Nanobody variants against the endodeoxyribonuclease RusA

The target is the crossover junction endodeoxyribonuclease RusA from Alphaproteobacteria.

Target sequence: MIQLPWPSSELSGHQSGRWRHKAPIVAKHRAWAKAAAMAAGASEFRGAGDIRVIVTFYPPNRRGDRVNFPNRMKPYFDGIADALKVNDSRFLPSYHFAEPVAGGKVVVVIG

Starting nanobody, numbered sequentially along the chain: EVQLVESGGGVVQPGGSLRLSCAASGFTIGDYVMSWVRQAPGKGPEWVSWIIPFTDVTFYADSVKGRFTISRDNSKNTLYLQMNSLRPEDTALYYCATDDPQTGDVLSSSQGTLVTVSS

This is the structural model for those sequences.
Amino acid sequence: MIQLPWPSSELSGHQSGRWRHKAPIVAKHRAWAKAAAMAAGASEFRGAGDIRVIVTFYPPNRRGDRVNFPNRMKPYFDGIADALKVNDSRFLPSYHFAEPVAGGKVVVVIG
Amino acid sequence: EVQLVESGGGVVQPGGSLRLSCAASGFTIGDYVMSWVRQAPGKGPEWVSWIIPFTDVTFYADSVKGRFTISRDNSKNTLYLQMNSLRPEDTALYYCATDDPQTGDVLSSSQGTLVTVSS
């Protein structure tokens, strides 16, 4: 089980348009996700085919459109893929939406 | 009201050590990304270290790896930076910060404490 900070709204497609402005934020989230995955015991993934990835959102409040939350996940997927030493094209994600918690979080389960 | 108050700065010789503290009020530090930032004279801010919520996973800038340690004490709602093997290039204003999960920008930061490393 990989626990991650709530992803920045700057990663949303609704706020894109100056991609160079967002590069430090993308890199930060990717680094967080790689390290969190490794701390949770992630190691080089063996095998072929799709990798099931279960994503649960715990937003910081009741604002925002839930259908847009997955748009923020790309840097996190990249970081998890780095830890597993796979291409993120193998990920088969499913998304779940839980009650808000203070500060928000995202929980990712592989398998 | 969210507040961050830091302490522990001062003048130290190269090779010395200092421990910075950052006391938080108005929020629980265990729920947020917490960081230490420094700004050397005439330069822009540099992120020194982060600690992410829910775990004790930590990150360091390459320039401080192996010498600095970030930690937190949730019972005191306090963030720490242990700085060992200090060098003159570590001279800077040091402050702690928490990120806004909605924007990724600094939500709150402390005023800063000066660390001077000189022989």

All structures and binding effects described here are computed, and none has been measured.

The first step is p.Phe54Val, replacing a binder ring that lies against the target's strand residues Gln3, Leu4 and Lys105. Predicted binding is reduced, and the starting design remains the reference, the best variant so far. The variant cannot be placed reliably on the target. Valine is hydrophobic, but probably too short to span the surface the ring covers.

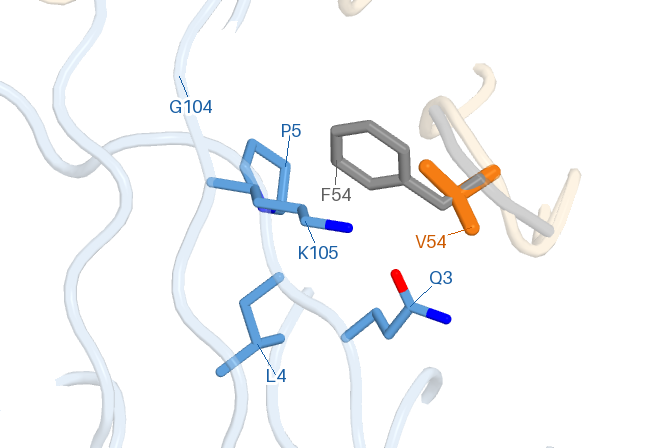
Binder p.Phe54Val near target Gln3, Leu4 and Lys105, with the old side chain gray, the new one orange and target residues blue. In every panel, a dashed line is a polar contact in that particular model; a bond that most other predictions lack is treated as absent in the text.

Step 2, p.Phe54Thr, puts a small polar residue in place of the same ring beside target Gln3, Leu4 and Lys105. Computed binding goes down, and no dependable bound arrangement emerges. Threonine has roughly the shape of valine, and its hydroxyl apparently does not make up for the missing aromatic surface.

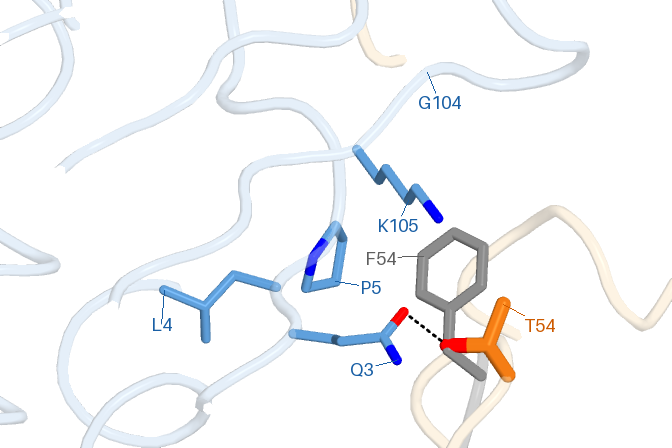
Binder p.Phe54Thr beside target Gln3, Leu4 and Lys105.

Step 3 combines p.Asp31Glu and p.Trp50Arg. Binder Asp31 only grazes target Ala102 and Gly103, while Trp50 rests against Lys28 and Trp32 on the target helix. The pair is predicted to bind much worse, with no trustworthy placement. Arginine would bring a positive charge close to target Lys28, which is a plausible cause, but the effects of the two substitutions cannot be separated.

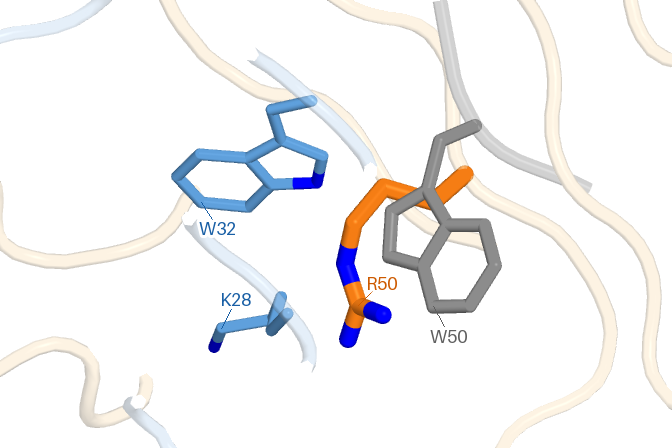
Binder p.Trp50Arg with target Lys28 and Trp32.

Step 4 pairs p.Asp31Leu with p.Pro101Ala. Binder Asp31 sits at the edge of target Ala102 and Gly103, and binder Pro101 leans on target Trp6. Predicted binding is improved, and both substitutions enter the reference. Leu31 now settles against target Ala102, whereas Ala101 only brushes target Trp6, Pro7 and Ser8. Leucine may suit the alanine's methyl group better than a carboxylate does, and removing proline may let the binder loop relax. Either could account for the gain.

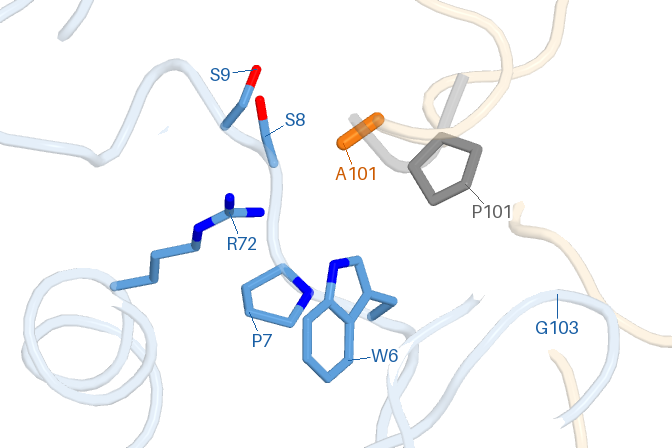
Binder p.Pro101Ala near target Trp6, Pro7 and Ser8.

In step 5 the substitutions are p.Ile52Val and p.Phe59Trp. In the reference, binder Ile52 touches target Trp32, and Phe59 covers Ala31, Trp32 and Ala35 of the target helix. Computed binding goes down. Val52 meets target Pro5 and Trp32, and binder Trp50 picks up target Ala31, but Trp59 finds no lasting contact. The larger ring may fit poorly on this stretch of helix, although the shorter side chain at 52 could also contribute.

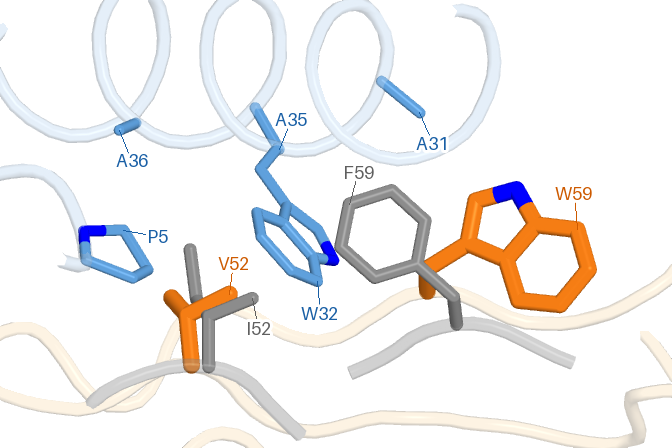
Binder p.Ile52Val and p.Phe59Trp with target Pro5, Ala31, Trp32 and Ala35.

Step 6 introduces p.Val33Trp and p.Trp50Asp. Binder Val33 sits against target Pro5 and Trp32, and Trp50 against target Lys28 and Trp32. Predicted binding is sharply reduced, and the position of the nanobody becomes uncertain. Crowding at 33 and a charge beside the target's indole ring at 50 are both reasonable explanations, though neither is tested alone.

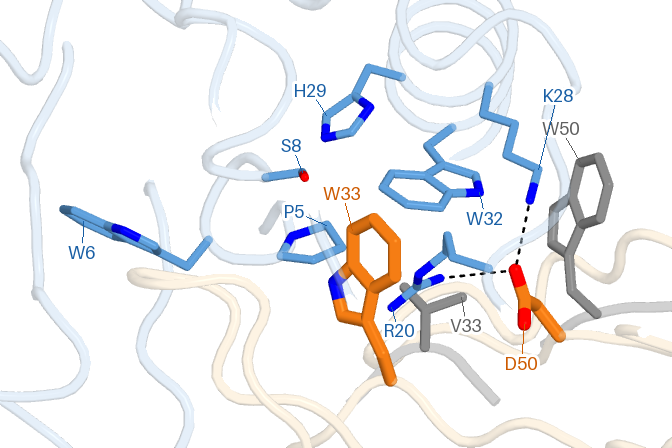
Binder p.Val33Trp and p.Trp50Asp among target Pro5, Lys28 and Trp32.

Step 7 is p.Ile52Tyr, at a binder residue in contact with target Trp32. This variant is predicted to bind worse. Tyr52 touches target Pro5 and Trp32 and hydrogen bonds to the backbone of target Trp32 and Ala33, while binder Phe54 loses target Leu4. The rigid ring probably makes room for itself at its neighbor's expense, so new hydrogen bonds need not mean a better interface.

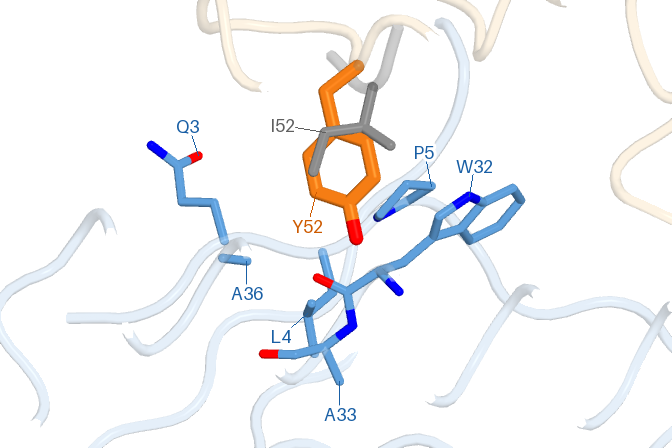
Binder p.Ile52Tyr with target Leu4, Pro5, Trp32 and Ala33.

Step 8, p.Trp50Leu, replaces the binder indole that lies along target Lys28 and Trp32. Computed binding goes up, and Leu50 joins Leu31 and Ala101 in the reference. Leucine keeps only the contact with Trp32. Elsewhere, binder Thr55 gains target Ala36, and binder Phe59 loses target Ala35. A smaller nonpolar side chain may let the nanobody seat more comfortably on the helix while still covering Trp32.

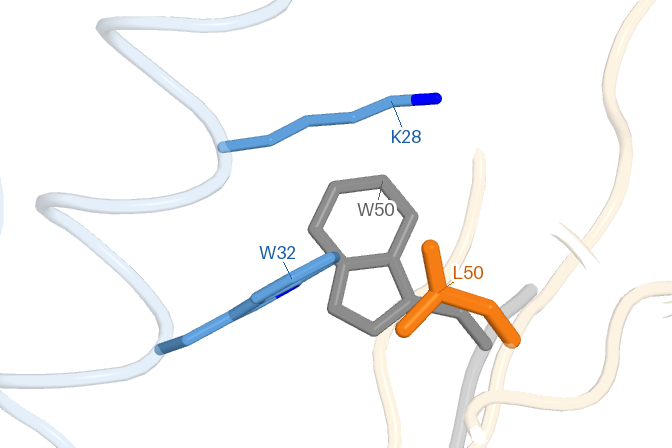
Binder p.Trp50Leu next to target Lys28 and Trp32.

Step 9 makes p.Pro53Gln, where the binder proline rests on target Pro5. Predicted binding is greatly reduced, and the modelled complex is too uncertain to show new contacts. Proline both restrains the backbone and offers a compact nonpolar ring, so its loss may disturb the loop that presents binder Phe54.

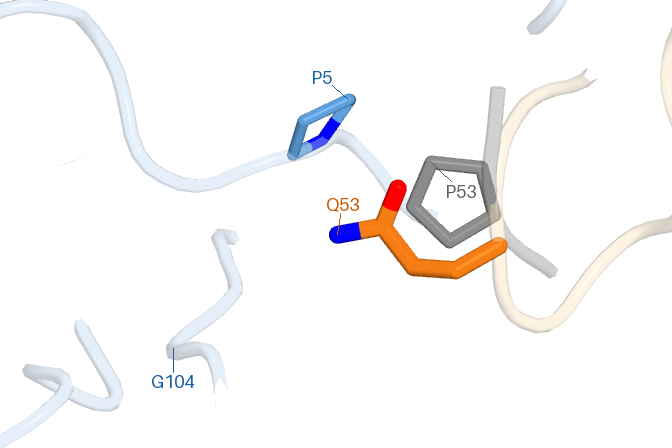
Binder p.Pro53Gln near target Pro5 and Gly104.

In step 10, p.Pro53Tyr puts an aromatic residue at that same contact with target Pro5. Computed binding drops steeply, again without a reliable placement. Since neither a flexible amide nor a large ring stands in for proline, its small size or backbone geometry is probably what matters.

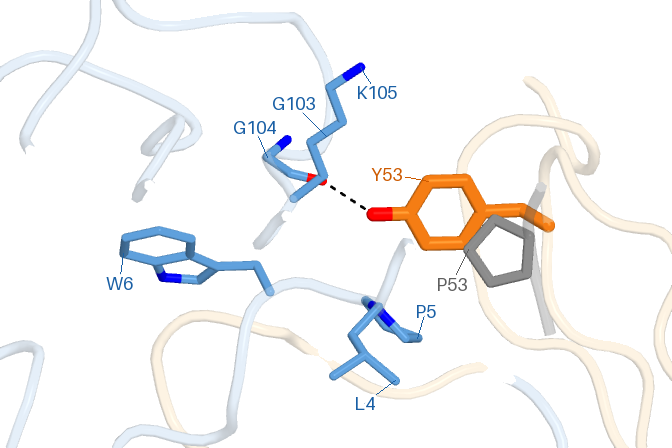
Binder p.Pro53Tyr with target Pro5, Trp6 and Gly104.

Step 11 is p.Phe59Glu. Binder Phe59 at this point touches target Ala31 and Trp32. The variant is predicted to bind worse. The nanobody shifts, and Glu59 lies against target Lys28 and Trp32, forming a salt bridge with the lysine. Binder Ala101 gains a contact with target Trp6 and Gln102 hydrogen bonds to it, while binder Thr55 loses target Ala39. The ion pair likely does not repay the cost of stripping water from a carboxylate and giving up the ring's cover of the helix.

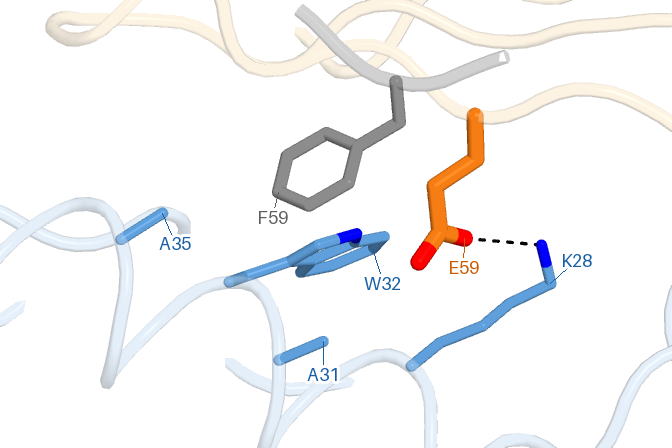
Binder p.Phe59Glu with target Lys28, Ala31 and Trp32.

Step 12 applies p.Phe54Thr to the current reference, whose Phe54 still spans target Gln3, Leu4 and Lys105. Predicted binding is strongly reduced, with no credible docking. The substitutions carried at binder positions 31, 50 and 101 do not appear to have eased the dependence on this ring.

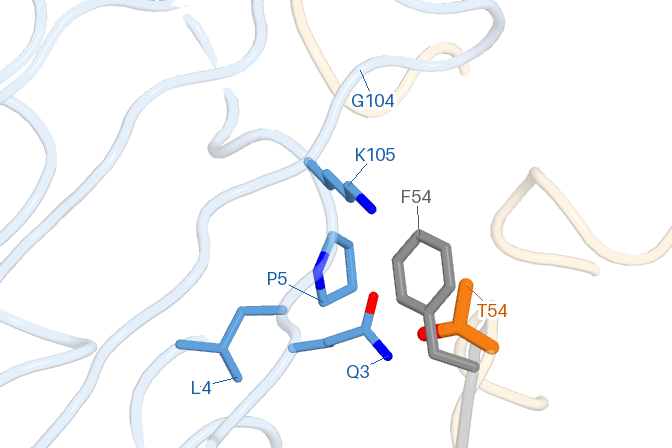
Binder p.Phe54Thr, laid onto the earlier design's pose, near target Gln3, Leu4 and Lys105.

Step 13 is p.Ile52Met, at a binder residue that now touches both Pro5 and Trp32 of the target. Computed binding goes up by a large margin, and Met52 is carried into the reference. Methionine has the same partners, and the differences appear around it. Binder Phe59 regains target Ala35 and binder Ala101 reaches target Lys28 and Trp32, while binder Thr55 leaves target Ala36 and Ala39. An unbranched, flexible chain plausibly fits between Pro5 and Trp32 better than a branched or aromatic one, letting other parts of the interface close up.

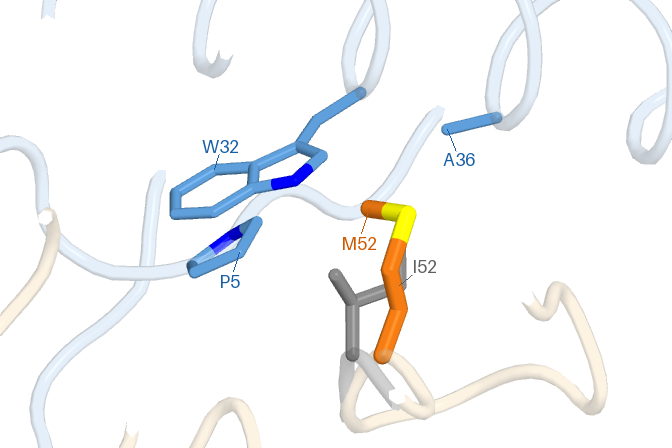
Binder p.Ile52Met with target Pro5, Trp32 and Ala36.

Step 14, p.Phe54Ser, exchanges the binder ring on target Gln3, Leu4 and Lys105 for a short hydroxyl side chain. It is predicted to bind far worse. The nanobody adopts a different pose, in which Ser54 merely skims target Ala102. Together with valine and threonine, serine suggests that a small residue here cannot hold the binder against the target strands.

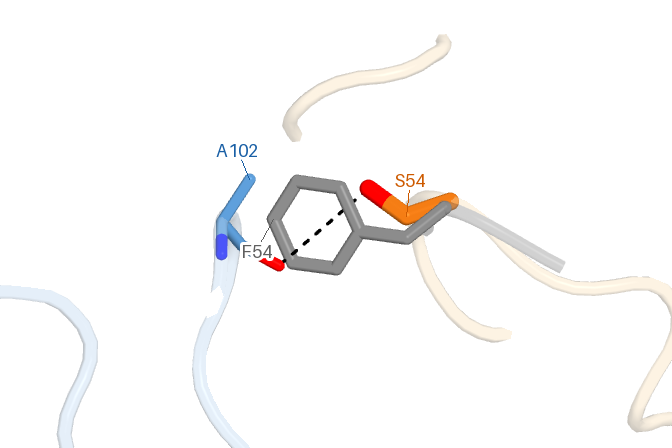
Binder p.Phe54Ser near target Ala102, with the old binder laid onto the new pose.

Step 15 combines p.Met52Leu with p.Ala101Pro. Binder Met52 contacts target Pro5 and Trp32, and Ala101 contacts target Lys28 and Trp32. Predicted binding is reduced. In a shifted pose, Leu52 retains only Trp32, and Pro101 turns to target Trp6. Binder Asp99 loses its salt bridge to target Lys28. Binder Gln102 trades its hold on the target's Trp6 backbone and Trp32 for a backbone hydrogen bond to Ser9 and a contact with Pro60, and binder Tyr32 gains a hydrogen bond to the backbone of target Gly103. Proline may steer the loop away from the helix, but leucine's branching could share the responsibility.

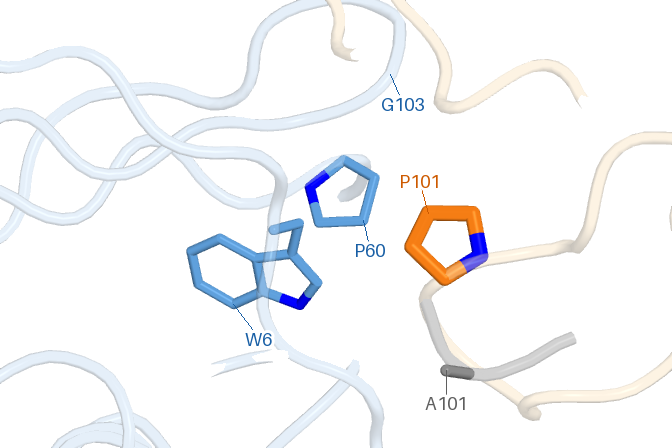
Binder p.Ala101Pro with target Trp6, Pro60 and Gly103, the old binder laid onto the new pose.

Step 16 is p.Gln102Val. Binder Gln102 hydrogen bonds to the backbone of target Trp6 and lies against target Trp32. Computed binding falls a long way. The nanobody moves, Val102 touches target Pro60 instead, and binder Ala101 comes off target Lys28 and Trp32. Valine lacks both the reach and the amide of glutamine, which probably helps tether this loop.

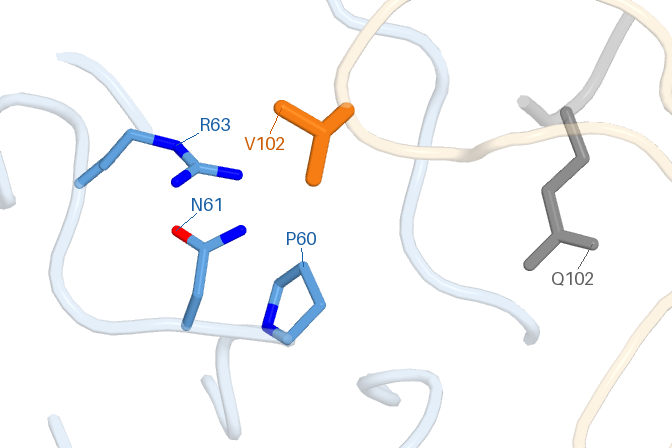
Binder p.Gln102Val with target Pro60, Asn61 and Arg63, the old binder laid onto the new pose.

Step 17 brings together p.Met52Val and p.Asp99Trp. Binder Met52 sits against target Pro5 and Trp32, and Asp99 forms the salt bridge with target Lys28. Predicted binding is heavily reduced, and the complex has no well-defined arrangement. Shortening residue 52 may leave a gap, while tryptophan at 99 removes the charge pair and adds bulk. The share of each is unknown.

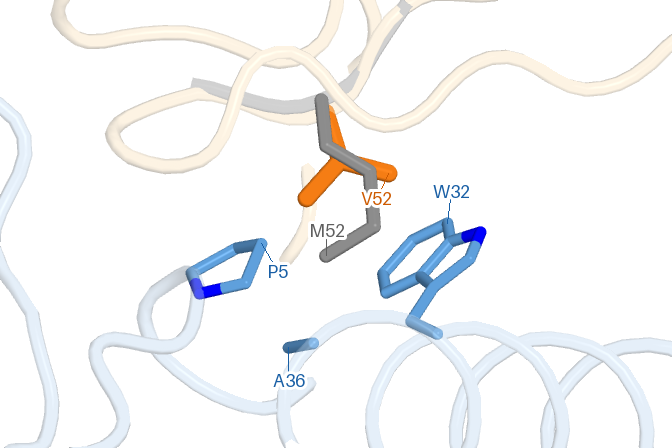
Binder p.Met52Val beside target Pro5, Trp32 and Ala36.

Step 18 makes p.Leu31Val and p.Val57Lys. Binder Leu31 touches target Ala102, and Val57 touches Ala35 on the target helix. This variant is predicted to bind much worse and cannot be positioned with confidence. A long, charged lysine seems a poor partner for a small nonpolar patch, and valine may fall short of Ala102, but neither substitution is isolated.

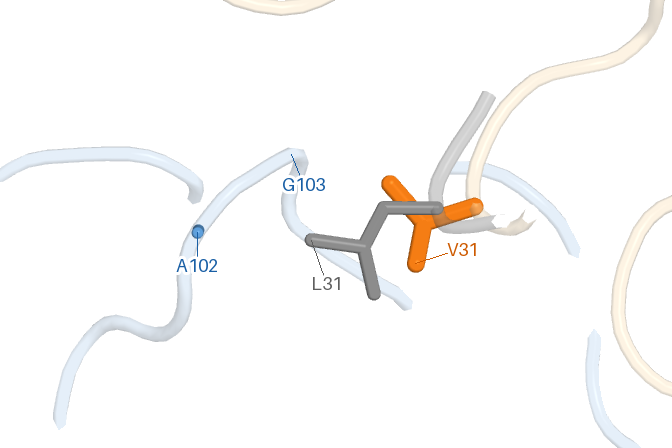
Binder p.Leu31Val near target Ala102 and Gly103.

The best design overall is the reference from step 13, carrying p.Asp31Leu, p.Trp50Leu, p.Ile52Met and p.Pro101Ala. It is predicted to bind far better than the start, and its interface is modelled with confidence.

Final sequence: EVQLVESGGGVVQPGGSLRLSCAASGFTIGLYVMSWVRQAPGKGPEWVSLIMPFTDVTFYADSVKGRFTISRDNSKNTLYLQMNSLRPEDTALYYCATDDAQTGDVLSSSQGTLVTVSS

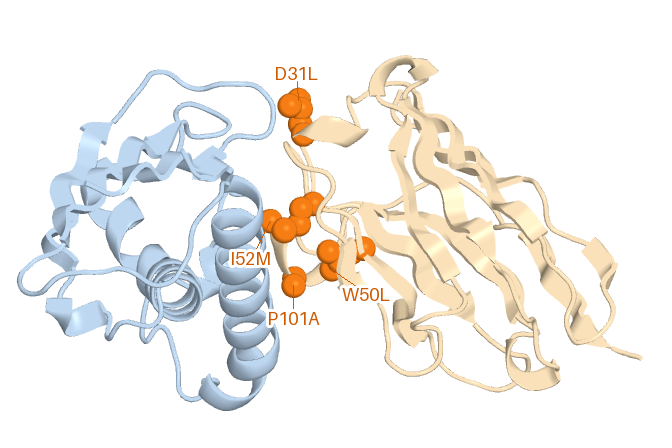
The whole final complex, with the target pale blue, the binder pale orange and side chains that differ from the start as orange spheres.

The predictions favor a largely nonpolar binder surface fitted around target Trp32 and Pro5. Binder Val33 and Met52 touch both, and flexible methionine is the best residue tried at 52. Leucine is preferred to tryptophan at binder position 50, while Val57 and Phe59 cover alanines of the target helix. The binder does best with proline at 53, against target Pro5, and phenylalanine at 54, across target Gln3, Leu4 and Lys105. At the edge, binder Leu31 and Tyr32 meet target Ala102 and Gly103.

The favored polar contacts are an acid at binder position 99 for target Lys28 and a glutamine at 102 for the backbone of target Trp6, with a small alanine at 101 nearby. The evidence for binder positions 31, 33, 57, 99 and 101 comes only from paired substitutions and is less certain. The predictions argue against small residues at 54, replacing Pro53, tyrosine at 52, valine at 102 and glutamate at 59, and more tentatively against charges at 50 or 57 and bulk at 33. On this surface they favor a close nonpolar fit over an added hydrogen bond or salt bridge that disturbs it.